# Editing a minibinder against a metal efflux outer membrane protein

The target was the outer membrane protein of a cobalt-zinc-cadmium efflux system from Betaproteobacteria, possibly a single domain of it.

Target sequence: MNKALDEQIATDLWLKTELVQAYEALSAVQNEIGVLRNEILPAARSAFEVTNKGYELGRFSFLEVLDAQRTLFQNQILHVRALANYQRLINEIERLIGRPLNRVLNQRTTNSSVVKDYEE

Starting binder sequence: NSVVEALEEFKEAFEEAGKEDAAEKVEGFIKEIDSLSDDELAEKLAQIGLGIAEMLAELEEEED

Here is the predicted structure of the unmutated complex.
């Protein structure tokens, strides 16, 4: 087996490994964003709204308002950071494949397409 | 104090995301609450929460 073919195989394996790792990280961040958007933030927002109205009515203490607000902020901070991480991972994948990504990565079948793009 | 710490972390998160306009709005919120009583802060937190929710909604629309 000649040197040029061996180097191509090693480069292809390296790139495939890097893409899989970047995709796995992207998938984890997408799941985190989904859980925050659809489950955690709506629940935390509702809890704050109930607590704040109860404080206005004299039924809750100020400490309860602070606790509810802190929980909401903590989850909103995680959400901002997850969105930033999503963008960083998109940029990393674009660097690895040498071209811009479209919005196809928002779907599950996109992950297979990214891996196949490496074979070009 | 713990609200201020959370808002400082929010500002940092927006800066890391490259959202300087949002970070400036959060800095404004920090300054607004510095001298508030408990009653005033409780009312202000609802307003701050809406402002942050709007900034998050804008950030999410860039993803979709």
């Amino acid at each position: 087996m000649n040197k040029a073919l061996d180097e191509q195989i090693a480069t292809d394996l390296w790139l495939k490994t890097e893409l899989v790792q970047a995709y796995e990280a992207l998938s984890a961040v997408q799941n985190e964003i989904g859980v925050l958007r659809n489950e955690i933030l709506p629940a935390a927002r509702s809890a704050f709204e109930v607590t704040n109205k109860g404080y206005e009515l004299g039924r809750f203490s100020f400490l309860e308002v602070l606790d509810a607000q802190r929980t909401l902020f903590q989850n909103q901070i995680l959400h901002v950071r997850a969105l930033a991480n999503y963008q960083r991972l998109i940029n990393e994948i674009e660097r690895l494949i040498g071209r811009p990504l479209n919005r196809v990565l928002n779907q599950r079948t996109t992950n297979s397409s990214v891996v196949k793009d490496y074979e070009e | 104090n713990s609200v201020v710490e959370a808002l400082e972390e929010f500002k940092e998160a927006f800066e890391e995301a490259g959202k300087e306009d949002a970070a400036e709005k959060v800095e404004g919120f920090i300054k607004e609450i510095d001298s508030l009583s408990d009653d005033e802060l409780a009312e202000k937190l609802a307003q701050i929460g809406l402002g942050i929710a709007e900034m998050l909604a804008e950030l999410e629309e860039e993803e979709d």

All structures and outcomes described here were computed predictions, not laboratory measurements.

## Leu59Phe

With Leu59Phe, predicted binding rose above that of the starting design. In the binder's third helix, Leu59 had rested against target Val80 and Leu83. Phenylalanine kept both contacts and reached Ala84, probably covering more of this nonpolar patch. Although binder Glu16 lost its salt bridge to target Arg81, the mutant became the current lead.

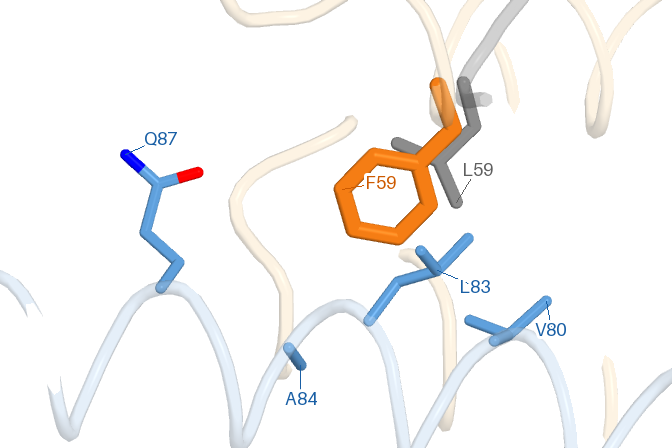
Leu59Phe beside target Val80, Leu83 and Ala84, with the old side chain gray, the new one orange and target residues blue. In every panel, a dashed line is a polar contact in that particular model; the description keeps to bonds found in a majority of the models.

## Asp38Pro

Asp38Pro brought a steep decline in predicted affinity from the current lead. Aspartate and proline both lay against target Phe62 at this third-helix position, so the contacts did not explain the loss. The edit was dropped.

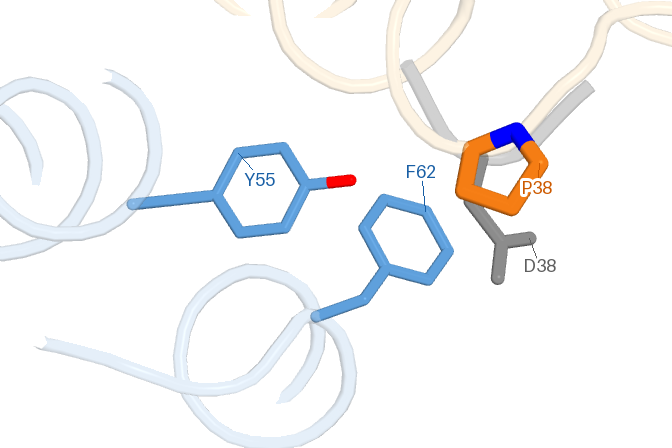
Asp38Pro near target Tyr55 and Phe62, with the old binder laid onto the new pose.

## Asp38Ser

Following Asp38Ser, the modelled complex showed impaired binding. Serine still met target Phe62, and binder Ile52 gained a contact with target Gln76. Neither observation accounted for the decline, and Asp38 stayed.

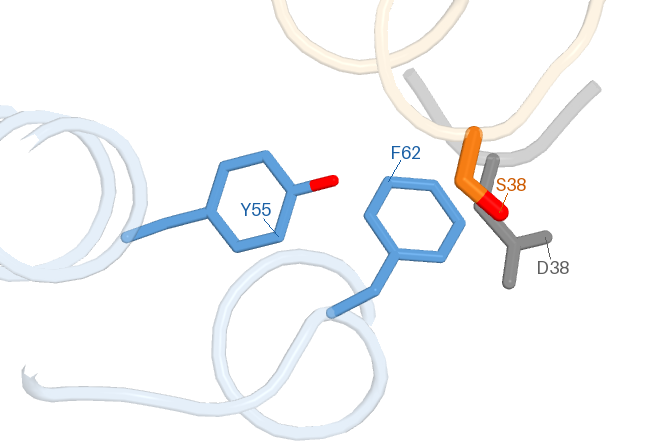
Asp38Ser near target Tyr55 and Phe62.

## Glu60Ala

Computationally, the binder carrying Glu60Ala bound less well than the current lead. Late in the third helix, Glu60 had lain against target Arg37, His79 and Leu83, forming a salt bridge with the arginine and a hydrogen bond with the histidine. Alanine only grazed Leu83. Losing both the carboxylate and the reach of the side chain was the likely cost, and glutamate was retained.

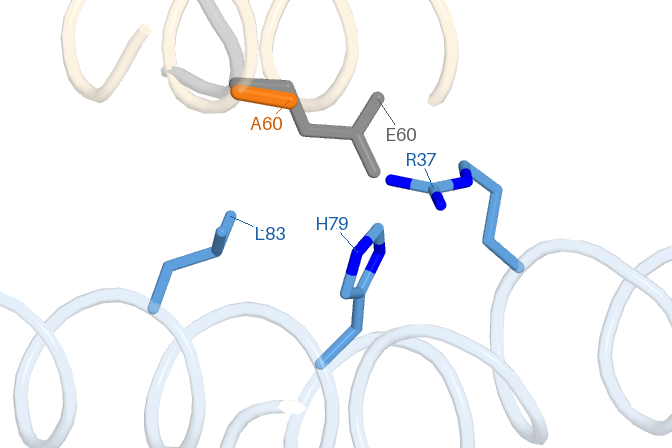
Glu60Ala with target Arg37, His79 and Leu83.

## Phe59Glu

With Phe59Glu, predicted binding fell sharply. The ring's contacts with target Val80, Leu83 and Ala84 vanished, and glutamate found no stable partner, presumably because a nonpolar patch offers a charge nothing in exchange for its water. The salt bridge from binder Glu16 to target Arg81 returned but did not compensate. Phe59 stayed.

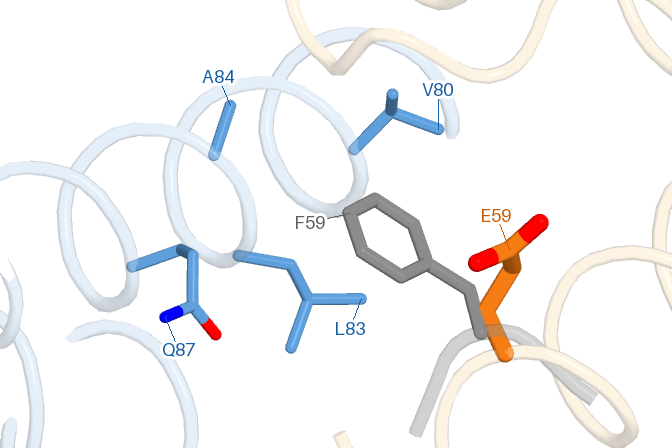
Phe59Glu facing target Val80, Leu83 and Ala84.

## Asp64Ser

Asp64Ser improved predicted affinity over the current lead. At the binder's C-terminal tip, aspartate had no persistent contact in that design, while serine just brushed Arg103 and Leu105 in a target loop. Such faint contacts did little to explain the gain. The edit was carried forward.

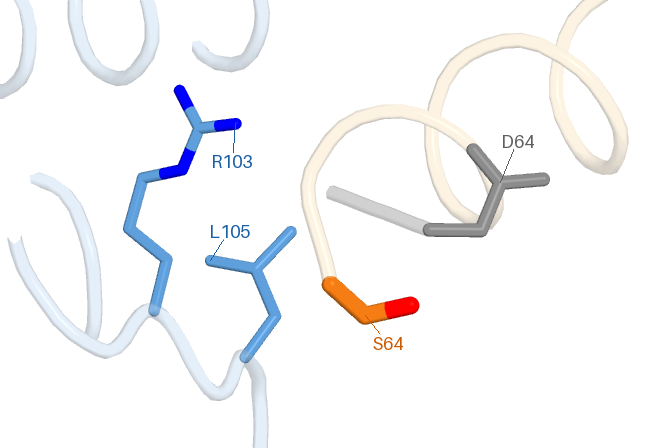
Asp64Ser near target Arg103 and Leu105, with the old binder laid onto the new pose.

## Leu45Ile

After Leu45Ile, the complex was predicted to bind more weakly. Leu45, in the third helix, had touched target Phe48, Gln69 and Phe73. Isoleucine kept the first two but missed Phe73, while binder Ala46 picked up target Phe48. Branching closer to the backbone may have given the same nonpolar bulk a less suitable shape. Leucine was kept.

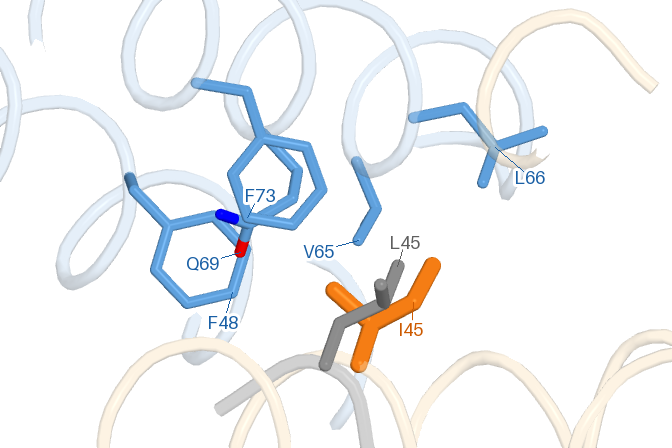
Leu45Ile among target Phe48, Gln69 and Phe73.

## Gly49Asn

In the calculations, the Gly49Asn mutant bound better than the current lead. Glycine, midway along the third helix, had made only glancing contact with target Gln76. Asparagine hydrogen-bonded to target Gln69 and leaned on Leu72, suggesting that it filled spare room while satisfying a polar neighbor. Binder Leu45 lost target Phe73 and binder Leu56 lost target Val80, yet the mutant became the current lead.

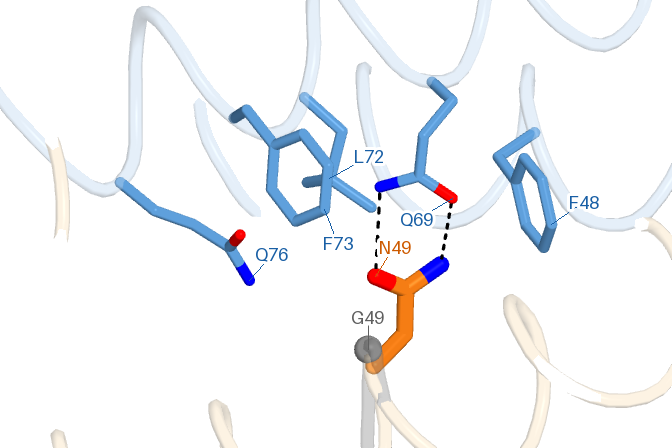
Gly49Asn with target Gln69, Leu72 and Gln76.

## Leu7Glu

Leu7Glu sent predicted binding far down. Leu7, in the first helix, had sat against target Phe73; with glutamate there, the binder could no longer be placed reliably. A charge probably could not stand in for leucine against the aromatic ring, and it may also have disturbed the binder's own packing. The edit was discarded.

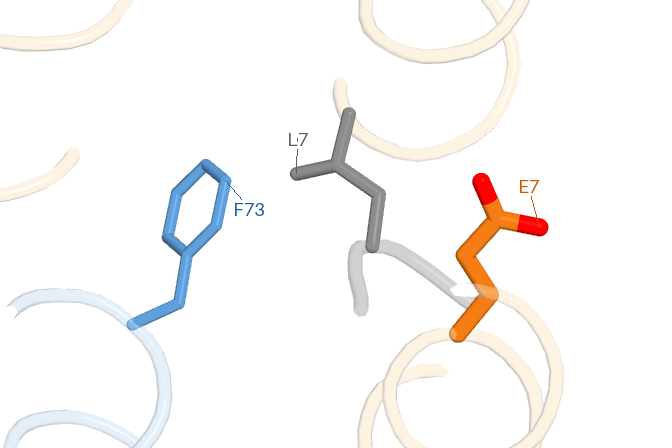
Leu7Glu beside target Phe73, with the mutant laid onto the earlier design's pose.

## Leu56Ile

For Leu56Ile, predicted affinity hardly departed from that of the current lead. Leucine at this third-helix position had contacted target Gln76, and isoleucine added His79 and Val80. Meanwhile, binder Phe10 lost target Val80 and binder Ile52 lost target Gln76, so the edit seemed merely to redistribute the packing. Leu56 remained.

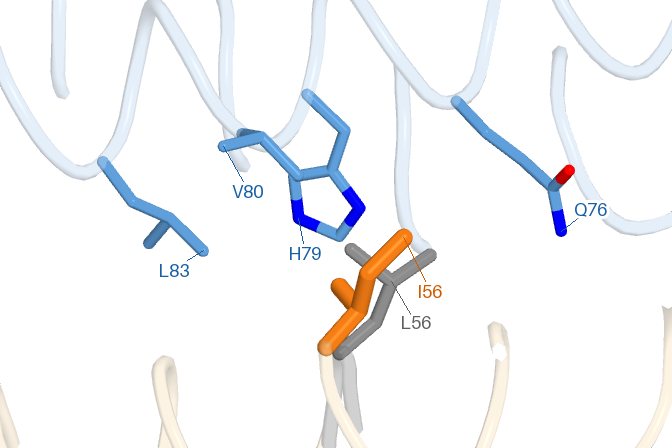
Leu56Ile with target Gln76, His79 and Val80.

## Glu9Tyr, Phe14Trp, Asp39Leu and Leu56Asn

Following Glu9Tyr, Phe14Trp, Asp39Leu and Leu56Asn together, modelled binding was severely impaired. In the first helix, Tyr9 gave up glutamate's salt bridge to target Arg81 and only skimmed Ile77, while Trp14 kept the contact with target Val80. In the third, Leu39 lost aspartate's hydrogen bond to target Tyr55, and Asn56 exchanged leucine's packing on target Gln76 for faint contacts with Gln76, His79 and Val80.

The binder also shifted on the target. Lost polar pairs and looser packing were plausible causes, but no single edit could be blamed, and none was kept.

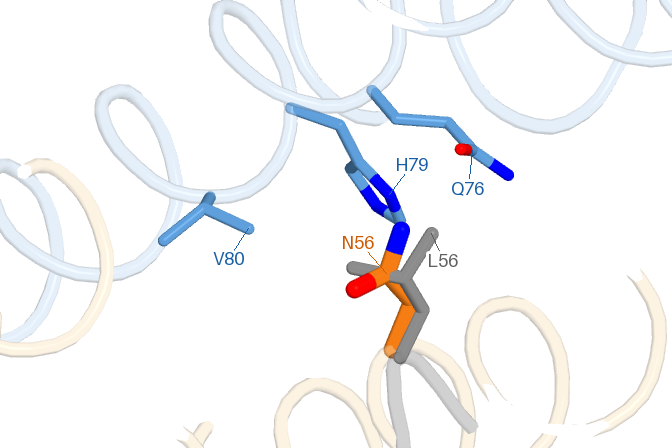
Leu56Asn near target Gln76, His79 and Val80.

## Ala6Asp, Phe10Leu, Ala42Ser and Glu63Leu

The binder carrying Ala6Asp, Phe10Leu, Ala42Ser and Glu63Leu was computed to bind better than the current lead. In the first helix, Asp6 kept alanine's contact with target Phe73 and added a salt bridge to Arg70. The smaller Leu10 retained target Gln76 and Ile77 but released Phe73 and Val80. Binder Leu45 regained target Phe73, and binder Leu56 regained target Val80.

In the third helix, Ser42 supplemented an existing backbone hydrogen bond to target Asn52 with another hydrogen bond, keeping target Tyr55 but losing Phe62. Leu63 added target Leu83 to the Tyr86 and Gln87 that glutamate had touched. Either the polar pairs or the rearranged packing could have helped. All four edits were carried forward, with the credit undivided.

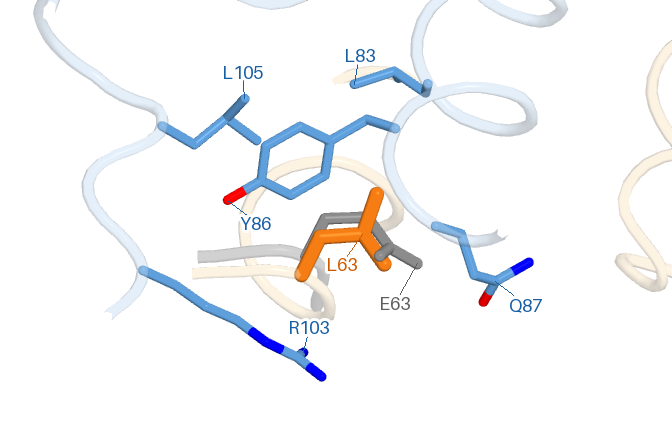
Glu63Leu beside target Leu83, Tyr86 and Gln87.

## Ile52Lys

With Ile52Lys, predicted binding dropped steeply. Ile52, in the third helix, had fitted against target Phe73 and Gln76, whereas the lysine mutant yielded no trustworthy placement. As at binder position 7, a charge apparently suited the nonpolar cluster around target Phe73 poorly. Isoleucine stayed.

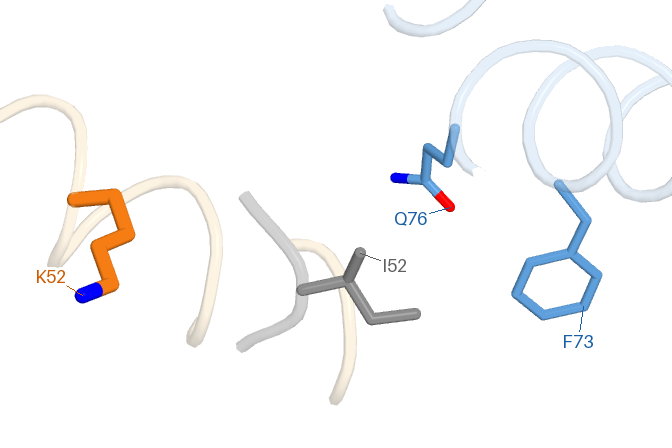
Ile52Lys near target Phe73 and Gln76, with the mutant laid onto the earlier design's pose.

## Glu5Asp, Asp6Glu, Ile48Trp and Glu60Asp

Glu5Asp, Asp6Glu, Ile48Trp and Glu60Asp together left predicted affinity about level with the current lead. In the first helix, Asp5 lost glutamate's faint contact with target Arg70, while Glu6 preserved the salt bridge to it. In the third, Trp48 made no lasting contact where isoleucine had met target Phe73. Asp60 kept the salt bridge to target Arg37 and the contact with Leu83, losing Leu105 but hydrogen-bonding to His79.

Binder Ser2, Val3 and Glu9 gained contacts with target Arg70, Gln69 and Arg81, respectively. Gains may have offset losses, and the set was not adopted.

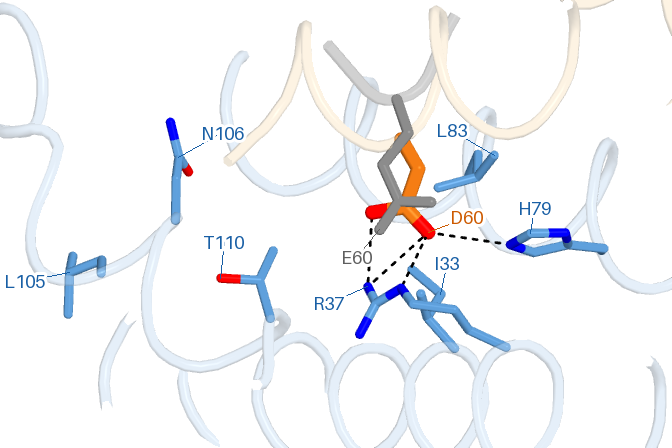
Glu60Asp with target Arg37, His79, Leu83 and Leu105.

## Asp6Glu

After Asp6Glu alone, the modelled complex showed essentially unchanged binding. Both acids lay against target Arg70 and Phe73 and formed the salt bridge to the arginine, whose flexibility probably accommodated either length. Binder Glu9 added packing on target Arg81 without evident benefit. Asp6 remained.

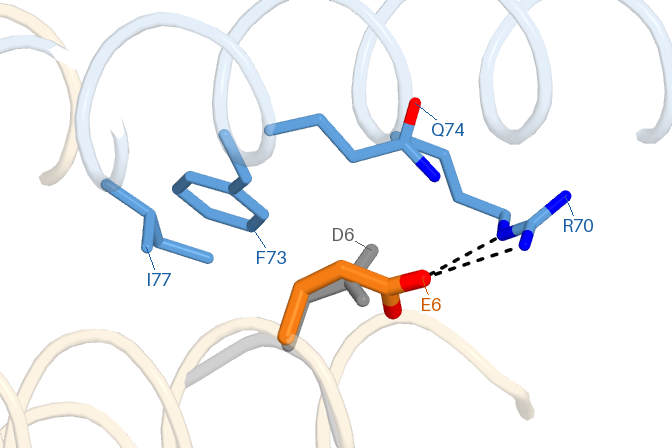
Asp6Glu beside target Arg70 and Phe73.

## Asp6Pro

Computationally, the Asp6Pro mutant bound comparably to the current lead. Proline still touched target Arg70 and Phe73 but could form no salt bridge. Binder Ser2 gained a backbone hydrogen bond to target Arg70, binder Val3 met target Leu66 and Gln69, and binder Leu56 lost target Val80. The salt bridge therefore seemed dispensable, or replaceable by nearby contacts. The edit was not kept.

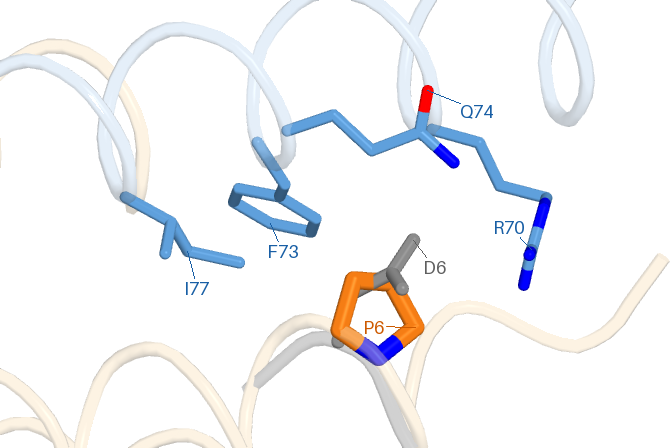
Asp6Pro beside target Arg70 and Phe73.

## Asp38Asn

With Asp38Asn, predicted binding held steady. The neutral amide, similar in shape to aspartate, rested on target Phe62 as the acid had, suggesting that this design did not need a charge there. The current lead was unchanged.

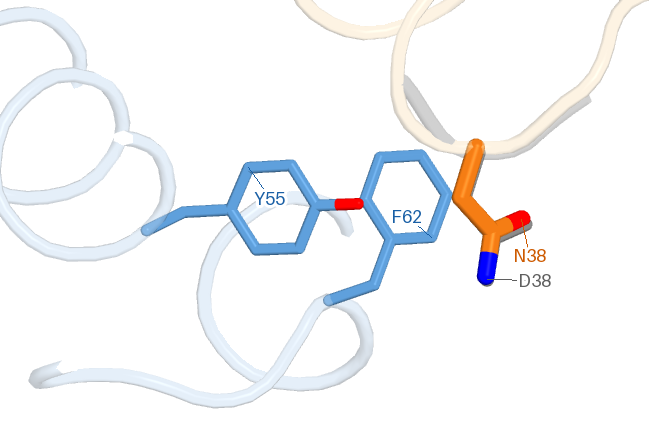
Asp38Asn near target Tyr55 and Phe62.

## Asp38Pro

Asp38Pro, now made in the current lead, caused no clear change in predicted affinity. Proline again kept the contact with target Phe62, and binder Glu9 added packing on target Arg81. The same edit had been very costly in an earlier design, a difference the contacts did not explain. Its effect may have depended on the surrounding sequence or on variability in the predictions. Asp38 was retained.

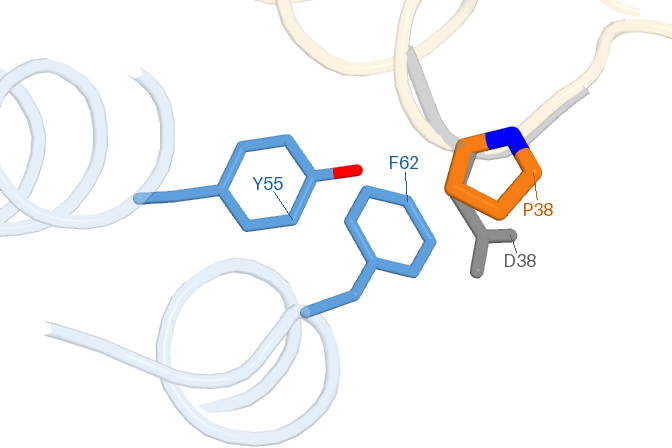
Asp38Pro near target Tyr55 and Phe62.

## The final design

The best design overall carried Ala6Asp, Phe10Leu, Ala42Ser, Gly49Asn, Leu59Phe, Glu63Leu and Asp64Ser. It was predicted to bind far better than the starting design, and its interface was modelled with confidence.

Final binder sequence: NSVVEDLEELKEAFEEAGKEDAAEKVEGFIKEIDSLSDDELSEKLAQINLGIAEMLAEFEEELS

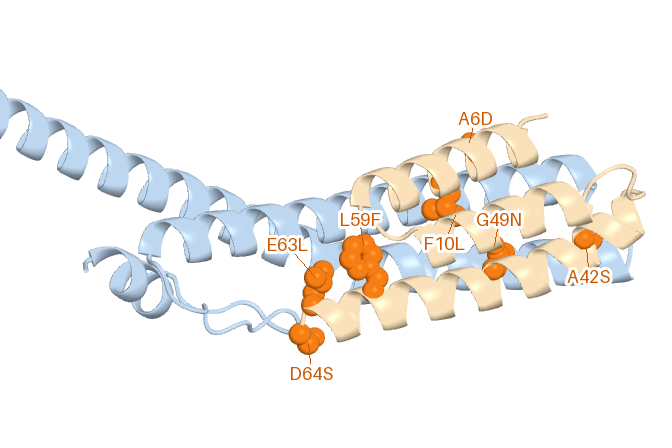
The final complex, with the target pale blue, the binder pale orange and side chains that differ from the start as orange spheres.

## What this target wants from a binder

The predictions favored nonpolar side chains from the binder's first and third helices around target Phe73, notably Leu7, Leu45 and Ile52, with leucine preferred to isoleucine at 45. A second patch, around target Val80 and Leu83, favored phenylalanine at binder position 59 and accepted leucine or isoleucine at 56.

Among polar residues, the predictions favored a hydrogen-bonding asparagine at binder position 49, facing target Gln69, and an acid at 60, facing target Arg37. Serine was preferred to aspartate at binder position 64, for unclear reasons. Binder Asp6, Leu10, Ser42 and Leu63 were supported only as a group, and position 6 also accepted glutamate or proline.

The clearest things to avoid were charges in the nonpolar contacts: glutamate at binder position 7 or 59 and lysine at 52 each greatly weakened predicted binding. Trimming binder Glu60 to alanine was also disfavored, and no replacement for binder Asp38 brought a predicted gain.